Designing a minibinder against a bacterial Rrf2 family regulator

The target is a bacterial transcriptional regulator of the Rrf2 family, and the binder is a helical protein of 71 residues.

Target sequence: MKLSTKGKYGLIAMTDLGKSYIRDNEEYIPLGSIANNRNISEAYLERLIAKLKRAGFVKTQRGALGGYCLAVSPNNITVSELLAILEGPLDVCGCGDNKSESCDTFDSCVSRVIGDEIAEKIREVIDHMTLDDLIKKQEVLEKRRNDGE

Starting binder: SREELERYRREVREIARRIARELGDPDKRLAEQQVDTAGGYMLRQREALERQDPGEFERKSRAFIRVLLDN

Predicted structure:
């Protein structure tokens, strides 16, 4: 399994919103701050965040002090939910496009069984991993980097 | 109980499928993984609210499933 650009930047953006949510007492931040700090297109980031807003995880406010904020506490958002919104169904084996009326070979059937079992284990992990967990992990990494400077 | 929890989880998954049929085009359906994710979301929203706001629960559930279908 590989995270696409959508999944990668979507998780990064949510982590940044989550840090602001916790640190700054649910303050709204402009999307350009995230885009500049992560060196990604603001227009692209806006499209990703629009999905998350429609799903009820992000809210917005207009005006000079407006921007983006989490609509739900980070400990109530799972990585499973985020990836389902950003990536769609998990597909380890790659057989998901066109299963057709029948399996082509016995090897395809065995490969699909193994892929499904791996996907289930991955889902068990990410179903219990929250955005709050990601924020904490990132803060540990950032402290190590800053302390080493 | 364990049996009651499993039945409730199954019922919530069926609700998710029904919502998806109402929202989607005839050819769009949730994959089984998406049904599982929607069911988990719906269970956690109900637990988080405690006082149950059926209108808010339904609105959140439909919005979430709409995004899954558009993916």
């Amino acid at each position: 399994m590989k995270l696409s650009t959508k999944g990668k930047y979507g998780l990064i953006a949510m982590t940044d919103l989550g840090k602001s949510y916790i640190r700054d007492n649910e303050e709204y931040i402009p999307l350009g701050s995230i885009a500049n700090n992560r060196n990604i297109s603001e227009a692209y980031l806006e499209r990703l965040i629009a999905k998350l807003k429609r799903a009820g995880f992000v809210k917005t406010q207009r005006g000079a002090l407006g921007g983006y904020c989490l609509a739900v506490s980070p400990n109530n958002i799972t990585v499973s939910e985020l990836l389902a919104i950003l990536e769609g169904p998990l597909d380890v084996c790659g057989c998901g496009d066109n299963k057709s009326e029948s399996c082509d070979t016995f090897d395809s059937c065995v490969s699909r069984v193994i892929g499904d079992e791996i996907a289930e284990k991955i889902r068990e992990v990410i179903d219990h991993m929250t955005l709050d967990d990601l924020i904490k992990k990132q803060e540990v990494l950032e402290k190590r980097r800053n302390d080493g400077e | 109980s364990r049996e009651e929890l499993e039945r409730y989880r199954r019922e919530v998954r069926e609700i998710a499928r029904r919502i998806a049929r109402e929202l989607g085009d005839p050819d769009k359906r949730l994959a089984e993984q998406q049904v599982d994710t929607a069911g988990g979301y719906m269970l956690r929203q109900r637990e988080a609210l405690e006082r149950q706001d059926p209108g808010e629960f339904e609105r959140k559930s439909r919005a979430f499933i709409r995004v899954l279908l558009d993916n």

The site includes the target's helical residues Arg54, Ala55, Glu81, Ala84, Ile85, Arg123 and Asp127, and its loop residues Phe57, Asn76, Thr78, Pro89 and Leu90. Every structure and binding effect described here is computed, not measured. Each design adds binder mutations to the running best, which at first is the starting binder.

1. Problem: How does p.Leu68Ser compare with the running best? Solution: It probably underperforms by a wide margin. Leu68, in the binder's helix 3, rests against target Ala84, and with serine no reliable binding pose emerges. A small polar side chain seems a poor cover for this nonpolar spot.

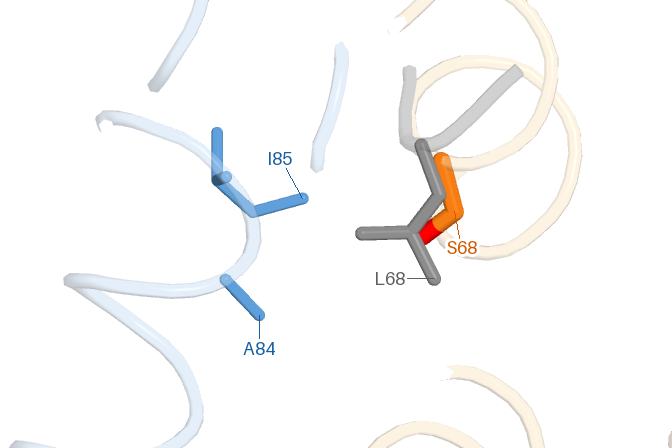
Binder p.Leu68Ser near target Ala84 and Ile85, with the old side chain gray, the new one orange and target residues blue. Throughout, dashed lines are the polar contacts of just the one model drawn; the discussion ignores those that don't recur across predictions.

2. Problem: Is p.Tyr41Asn + p.Met42Arg expected to increase affinity? Solution: No, a large decrease is expected. In helix 2, binder Tyr41 lies against target Phe57 and Glu81, while Met42 has no stable contact. The mutant cannot be placed with confidence. Losing the aromatic ring may matter, but the two mutations cannot be separated.

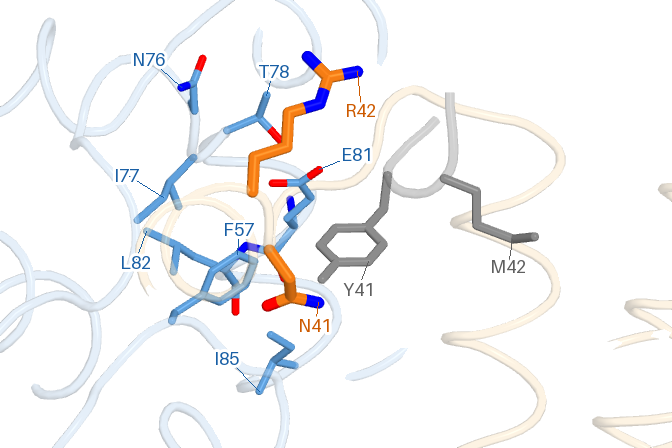
Binder p.Tyr41Asn + p.Met42Arg, overlaid on the earlier pose, near target Phe57, Glu81 and Ile85.

3. Problem: Could you tell me whether p.Asp27Gly + p.Met42Arg improves affinity? Solution: No, predicted affinity drops sharply. Neither the binder's loop residue Asp27 nor Met42 holds a steady contact with the target, yet the pose becomes uncertain. The contacts offer no explanation.

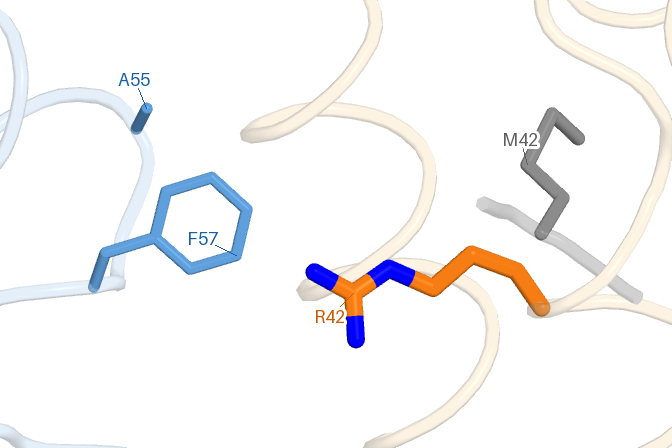
Binder p.Met42Arg, overlaid on the earlier pose, with target Ala55 and Phe57.

4. Problem: Does p.Ala31Ser + p.Met42Arg weaken or strengthen the binder's grip? Solution: It greatly weakens the modelled grip. Ala31, in a binder loop, only grazes target Pro89, and the mutant has no dependable pose. Arginine at 42 recurs in these losses, which makes it a suspect, though it always has a companion mutation.

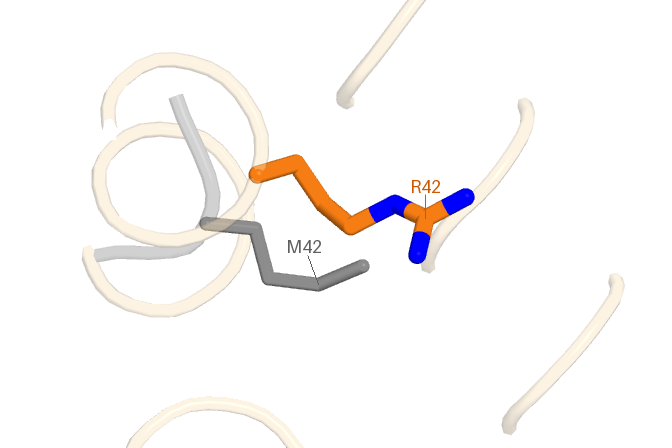
Binder p.Met42Arg, overlaid on the earlier pose, with no target residue close enough to draw.

5. Problem: How does p.Phe64Arg compare with the running best? Solution: It probably falls far short. Binder Phe64, in helix 3, nestles against target Phe57, Glu81 and Ile85. Arginine could in principle pair with the glutamate, but no convincing pose forms, suggesting that this largely hydrophobic patch prefers a ring to a charge.

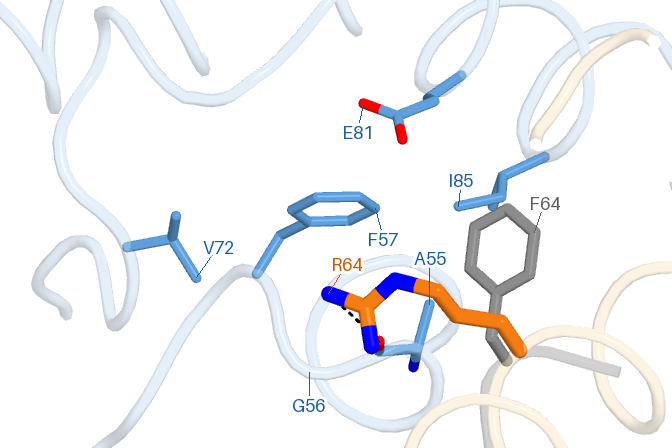
Binder p.Phe64Arg near target Phe57, Glu81 and Ile85.

6. Problem: Is p.Arg44Glu expected to increase affinity? Solution: No, a steep decrease is expected. Binder Arg44, in helix 2, leans on target Thr78 and forms a salt bridge with Glu81. Reversing its charge leaves the pose unresolved, plausibly because attraction to Glu81 turns into repulsion.

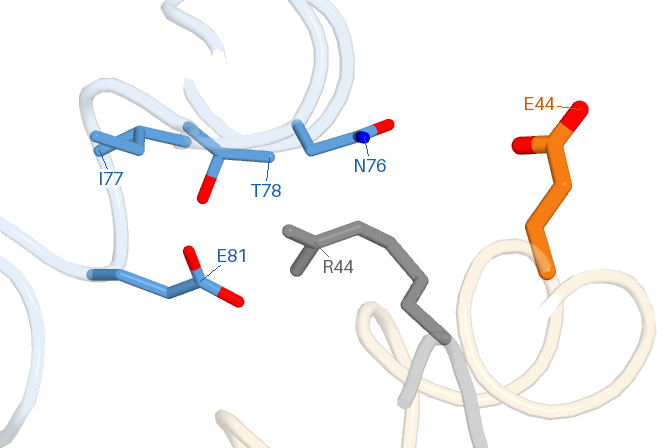
Binder p.Arg44Glu, overlaid on the earlier pose, near target Thr78 and Glu81.

7. Problem: Could you tell me whether p.Lys28Arg improves affinity? Solution: Yes, predicted affinity improves greatly. Neither lysine nor arginine at this binder loop position keeps a contact with the target. Elsewhere, binder Leu68 now touches target Ile85, but the contacts do little to explain so large a gain. This design becomes the running best, and Arg28 is carried forward.

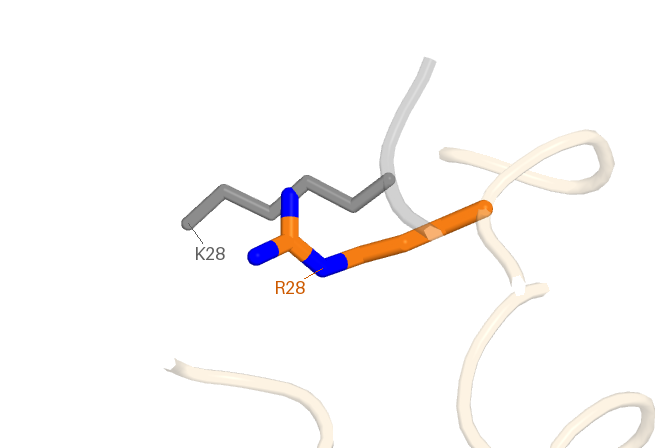
Binder p.Lys28Arg, with no target residue close enough to draw.

8. Problem: Does p.Tyr41Asn + p.Arg44Gln weaken or strengthen the grip? Solution: It is predicted to weaken it severely. In the running best, binder Arg44 hydrogen-bonds to the backbone of target Asn76 as well as pairing with Glu81. The two neutral amides supply neither that charge nor Tyr41's ring against target Phe57, and no trustworthy pose remains. Either loss could be responsible.

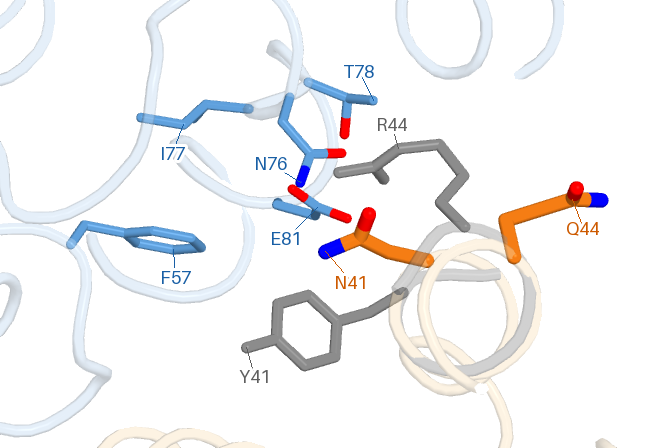
Binder p.Tyr41Asn + p.Arg44Gln, overlaid on the earlier pose, near target Phe57, Asn76 and Glu81.

9. Problem: How does p.Gln33Tyr + p.Val67Trp compare with the running best? Solution: It probably performs much worse. Binder Gln33, in helix 2, touches target Pro89, Leu90 and Arg123 and hydrogen-bonds to Leu90's backbone; tyrosine instead meets Ala84, Gly88 and Pro89 without that bond. In helix 3, binder Val67 fits against target Arg54, Ala55 and Ile85, whereas tryptophan keeps only Arg54. The binder shifts, its Tyr41 and Arg44 reaching target Ala55 while its Gln34 and Thr37 lose their contacts. The added bulk may not fit the original pose.

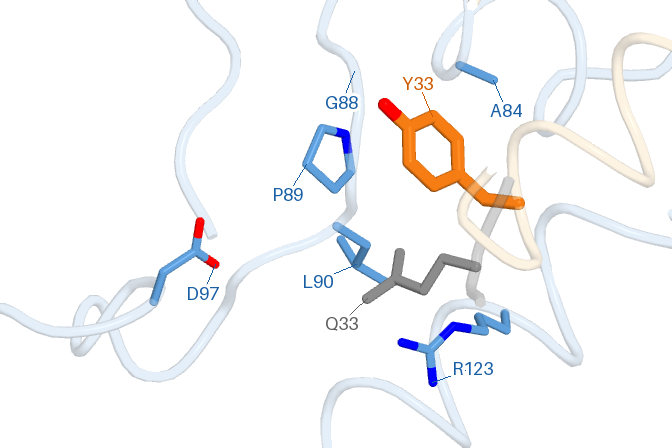
Binder p.Gln33Tyr near target Ala84, Gly88, Pro89 and Leu90.

10. Problem: Is p.Thr37Ile + p.Tyr41Asn expected to increase affinity? Solution: No, a large decrease is expected. In helix 2, isoleucine keeps binder Thr37's contacts with target Glu81 and Ala84 and adds Ser80. Asn41 hydrogen-bonds to Glu81 but gives up target Phe57, and binder Arg44 loses its bond to target Asn76. The new polar contact may be a poor trade for aromatic packing, although isoleucine could share the blame.

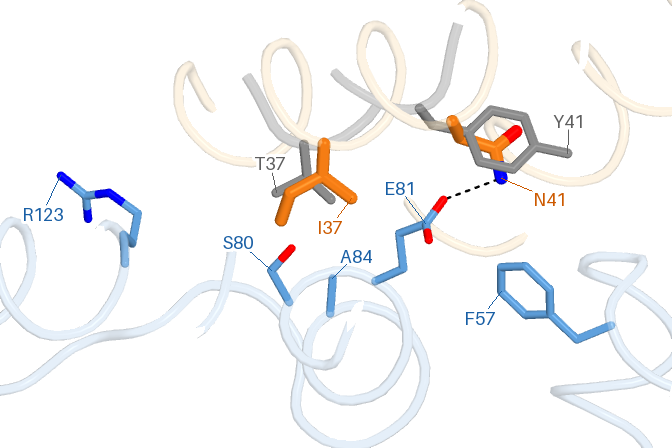
Binder p.Thr37Ile + p.Tyr41Asn near target Phe57, Ser80, Glu81 and Ala84.

11. Problem: Could you tell me whether p.Thr37Ile + p.Met42Arg improves affinity? Solution: No, computed affinity falls a long way. Binder Ile37 again adds target Ser80, and Arg42, like methionine, makes no lasting contact. The contacts do not account for the drop, and neither mutation is tested alone.

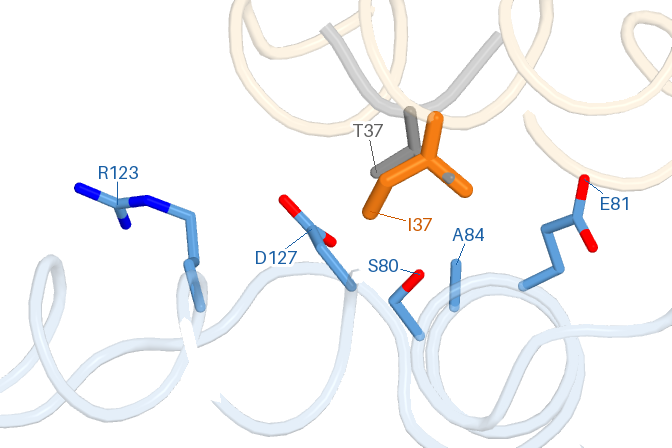
Binder p.Thr37Ile near target Ser80, Glu81 and Ala84.

12. Problem: Does p.Gly40Arg + p.Gln45Arg weaken or strengthen the grip? Solution: It strengthens the modelled grip. In helix 2, binder Gly40 has no steady contact and Gln45 only brushes target Asn76. Arg40 now forms a salt bridge with target Asp127, while Arg45 forms one with Glu81 and hydrogen-bonds to Asn76's backbone. These pairings apparently outweigh the costs: binder Asp36 sits near the like-charged Asp127, and binder Thr37, Arg44 and Leu68 lose their links to target Ala84, Asn76 and Ile85, respectively. Both arginines join Arg28 in the new running best.

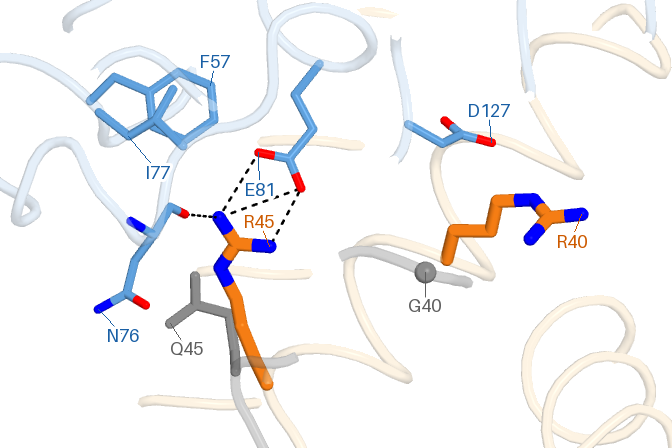
Binder p.Gly40Arg + p.Gln45Arg near target Asn76, Glu81 and Asp127.

13. Problem: How does p.Gln33Tyr + p.Ala63Ser compare with the running best? Solution: It probably trails far behind. Binder Tyr33 keeps target Pro89 and Arg123 but bonds to the backbone of Gly88 instead of Leu90. In helix 3, binder Ala63 skims target Arg54 and Ala55, and serine skims only Arg54. Binder Arg44 leaves target Thr78, and binder Asp36 is no longer near Asp127. Losing Leu90 is a plausible cause, but serine may contribute.

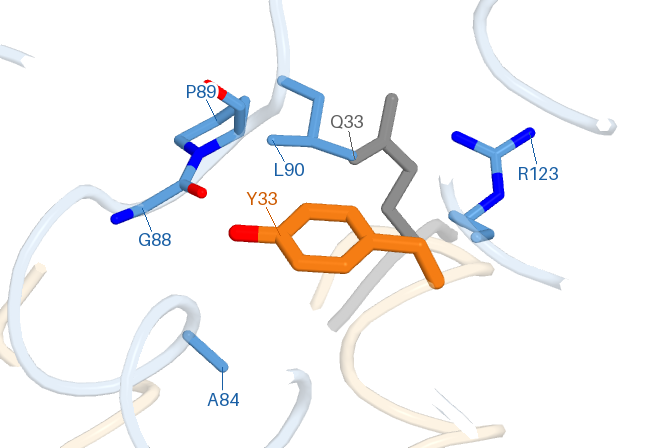
Binder p.Gln33Tyr near target Gly88, Pro89, Leu90 and Arg123.

14. Problem: Is p.Arg40Asn expected to increase affinity? Solution: No, a decrease is expected. Short, neutral asparagine scarcely reaches target Asp127, so the salt bridge disappears. The unfavorable approach of binder Asp36 to Asp127 goes too, without making up the loss. This suggests that Arg40 contributes in its own right.

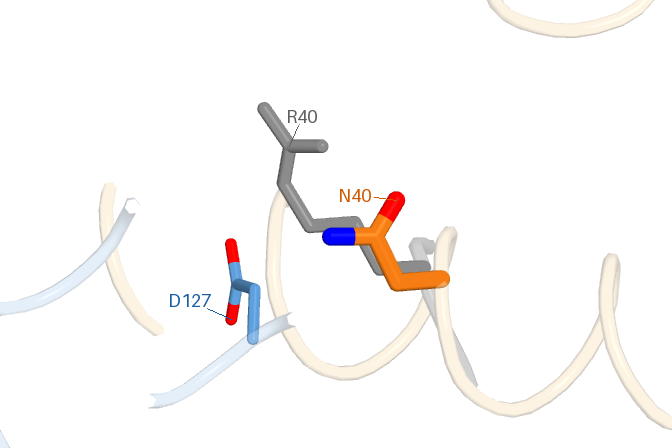
Binder p.Arg40Asn near target Asp127.

15. Problem: Could you tell me whether p.Gln33Phe improves affinity? Solution: No, predicted affinity drops steeply. The ring touches target Ser80, Leu83, Ala84, Leu90, Arg123 and Ile126, and binder Gln34 and Thr37 gain contacts too. However, glutamine's contact with Pro89 and its bond to Leu90's backbone are gone. Broader packing seems unable to replace them.

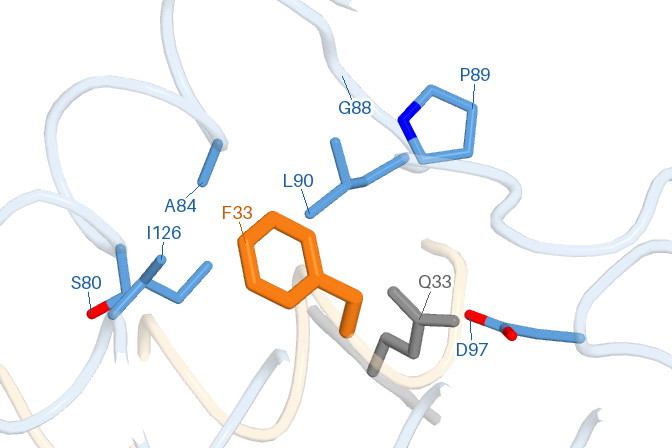
Binder p.Gln33Phe near target Ser80, Ala84, Leu90 and Ile126.

16. Problem: Does p.Arg40Lys + p.Lys60Leu weaken or strengthen the grip? Solution: The modelled grip is much weaker. Binder Arg40 pairs with target Asp127, while Lys60, in helix 3, lightly touches target Val72. Although lysine preserves the charge at 40, no credible pose results. Arginine's longer reach may matter, or the leucine may be at fault.

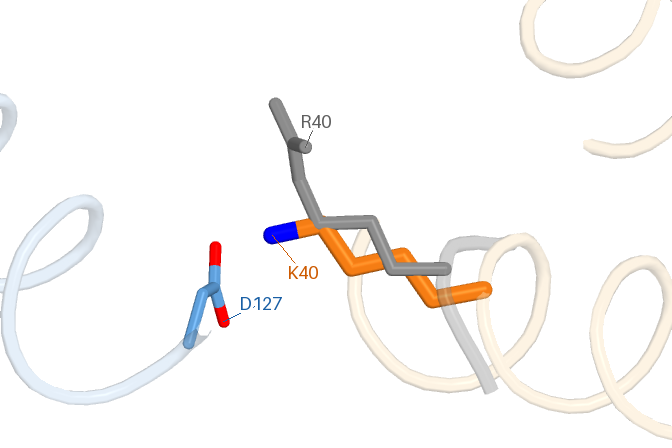
Binder p.Arg40Lys, overlaid on the earlier pose, near target Asp127.

17. Problem: How does p.Gln33Ile + p.Arg44Lys compare with the running best? Solution: It probably does far worse, and its pose is uncertain. Isoleucine's side chain cannot make Gln33's hydrogen bond to target Leu90, and lysine lacks the broad guanidinium group that Arg44 offers target Glu81. Either change could explain the result.

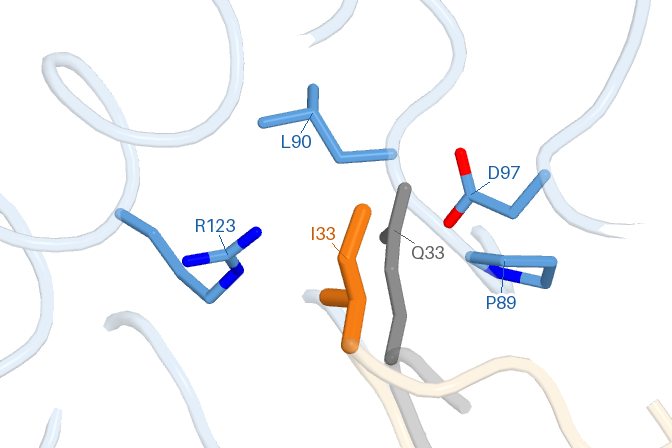
Binder p.Gln33Ile near target Pro89, Leu90 and Arg123.

The best design overall is design 12, carrying p.Lys28Arg + p.Gly40Arg + p.Gln45Arg. It is predicted to bind far better than the starting binder, with a confidently modelled interface.

Final binder: SREELERYRREVREIARRIARELGDPDRRLAEQQVDTAGRYMLRRREALERQDPGEFERKSRAFIRVLLDN

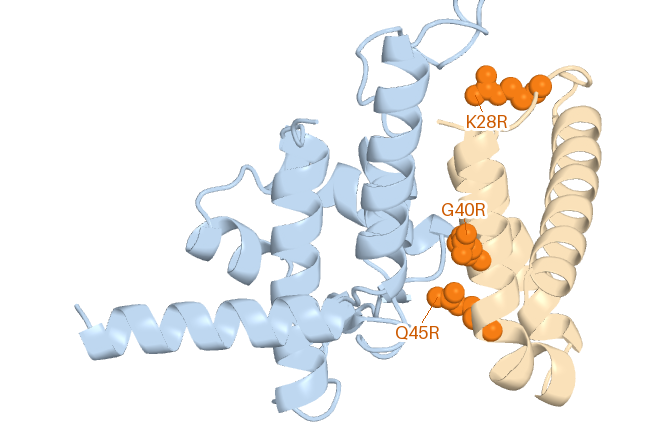
The final complex, with the target pale blue, the binder pale orange and side chains that differ from the start as orange spheres.

For this target, the predictions favor hydrophobic packing combined with well-placed positive charges. The binder's aromatic Tyr41 and Phe64 cover target Phe57, while its aliphatic Val67 and Leu68 cover Ala55, Ile85 and Ala84. Binder arginines at 44 and 45 pair with target Glu81, and one at 40 pairs with Asp127. Binder Gln33 and Asn71 add hydrogen bonds to the target's backbone, the first at Leu90 and the second at Ala84 and Ile85. Arginine is also favored at binder position 28, for reasons the contacts leave unclear.

The predictions argue against arginine at binder position 64, serine at 68, glutamate at 44, asparagine at 40 and phenylalanine at 33. Tyrosine or isoleucine at 33, isoleucine at 37, asparagine at 41, arginine at 42, tryptophan at 67 and lysine at 40 or 44 also merit caution, though each appears only alongside another mutation.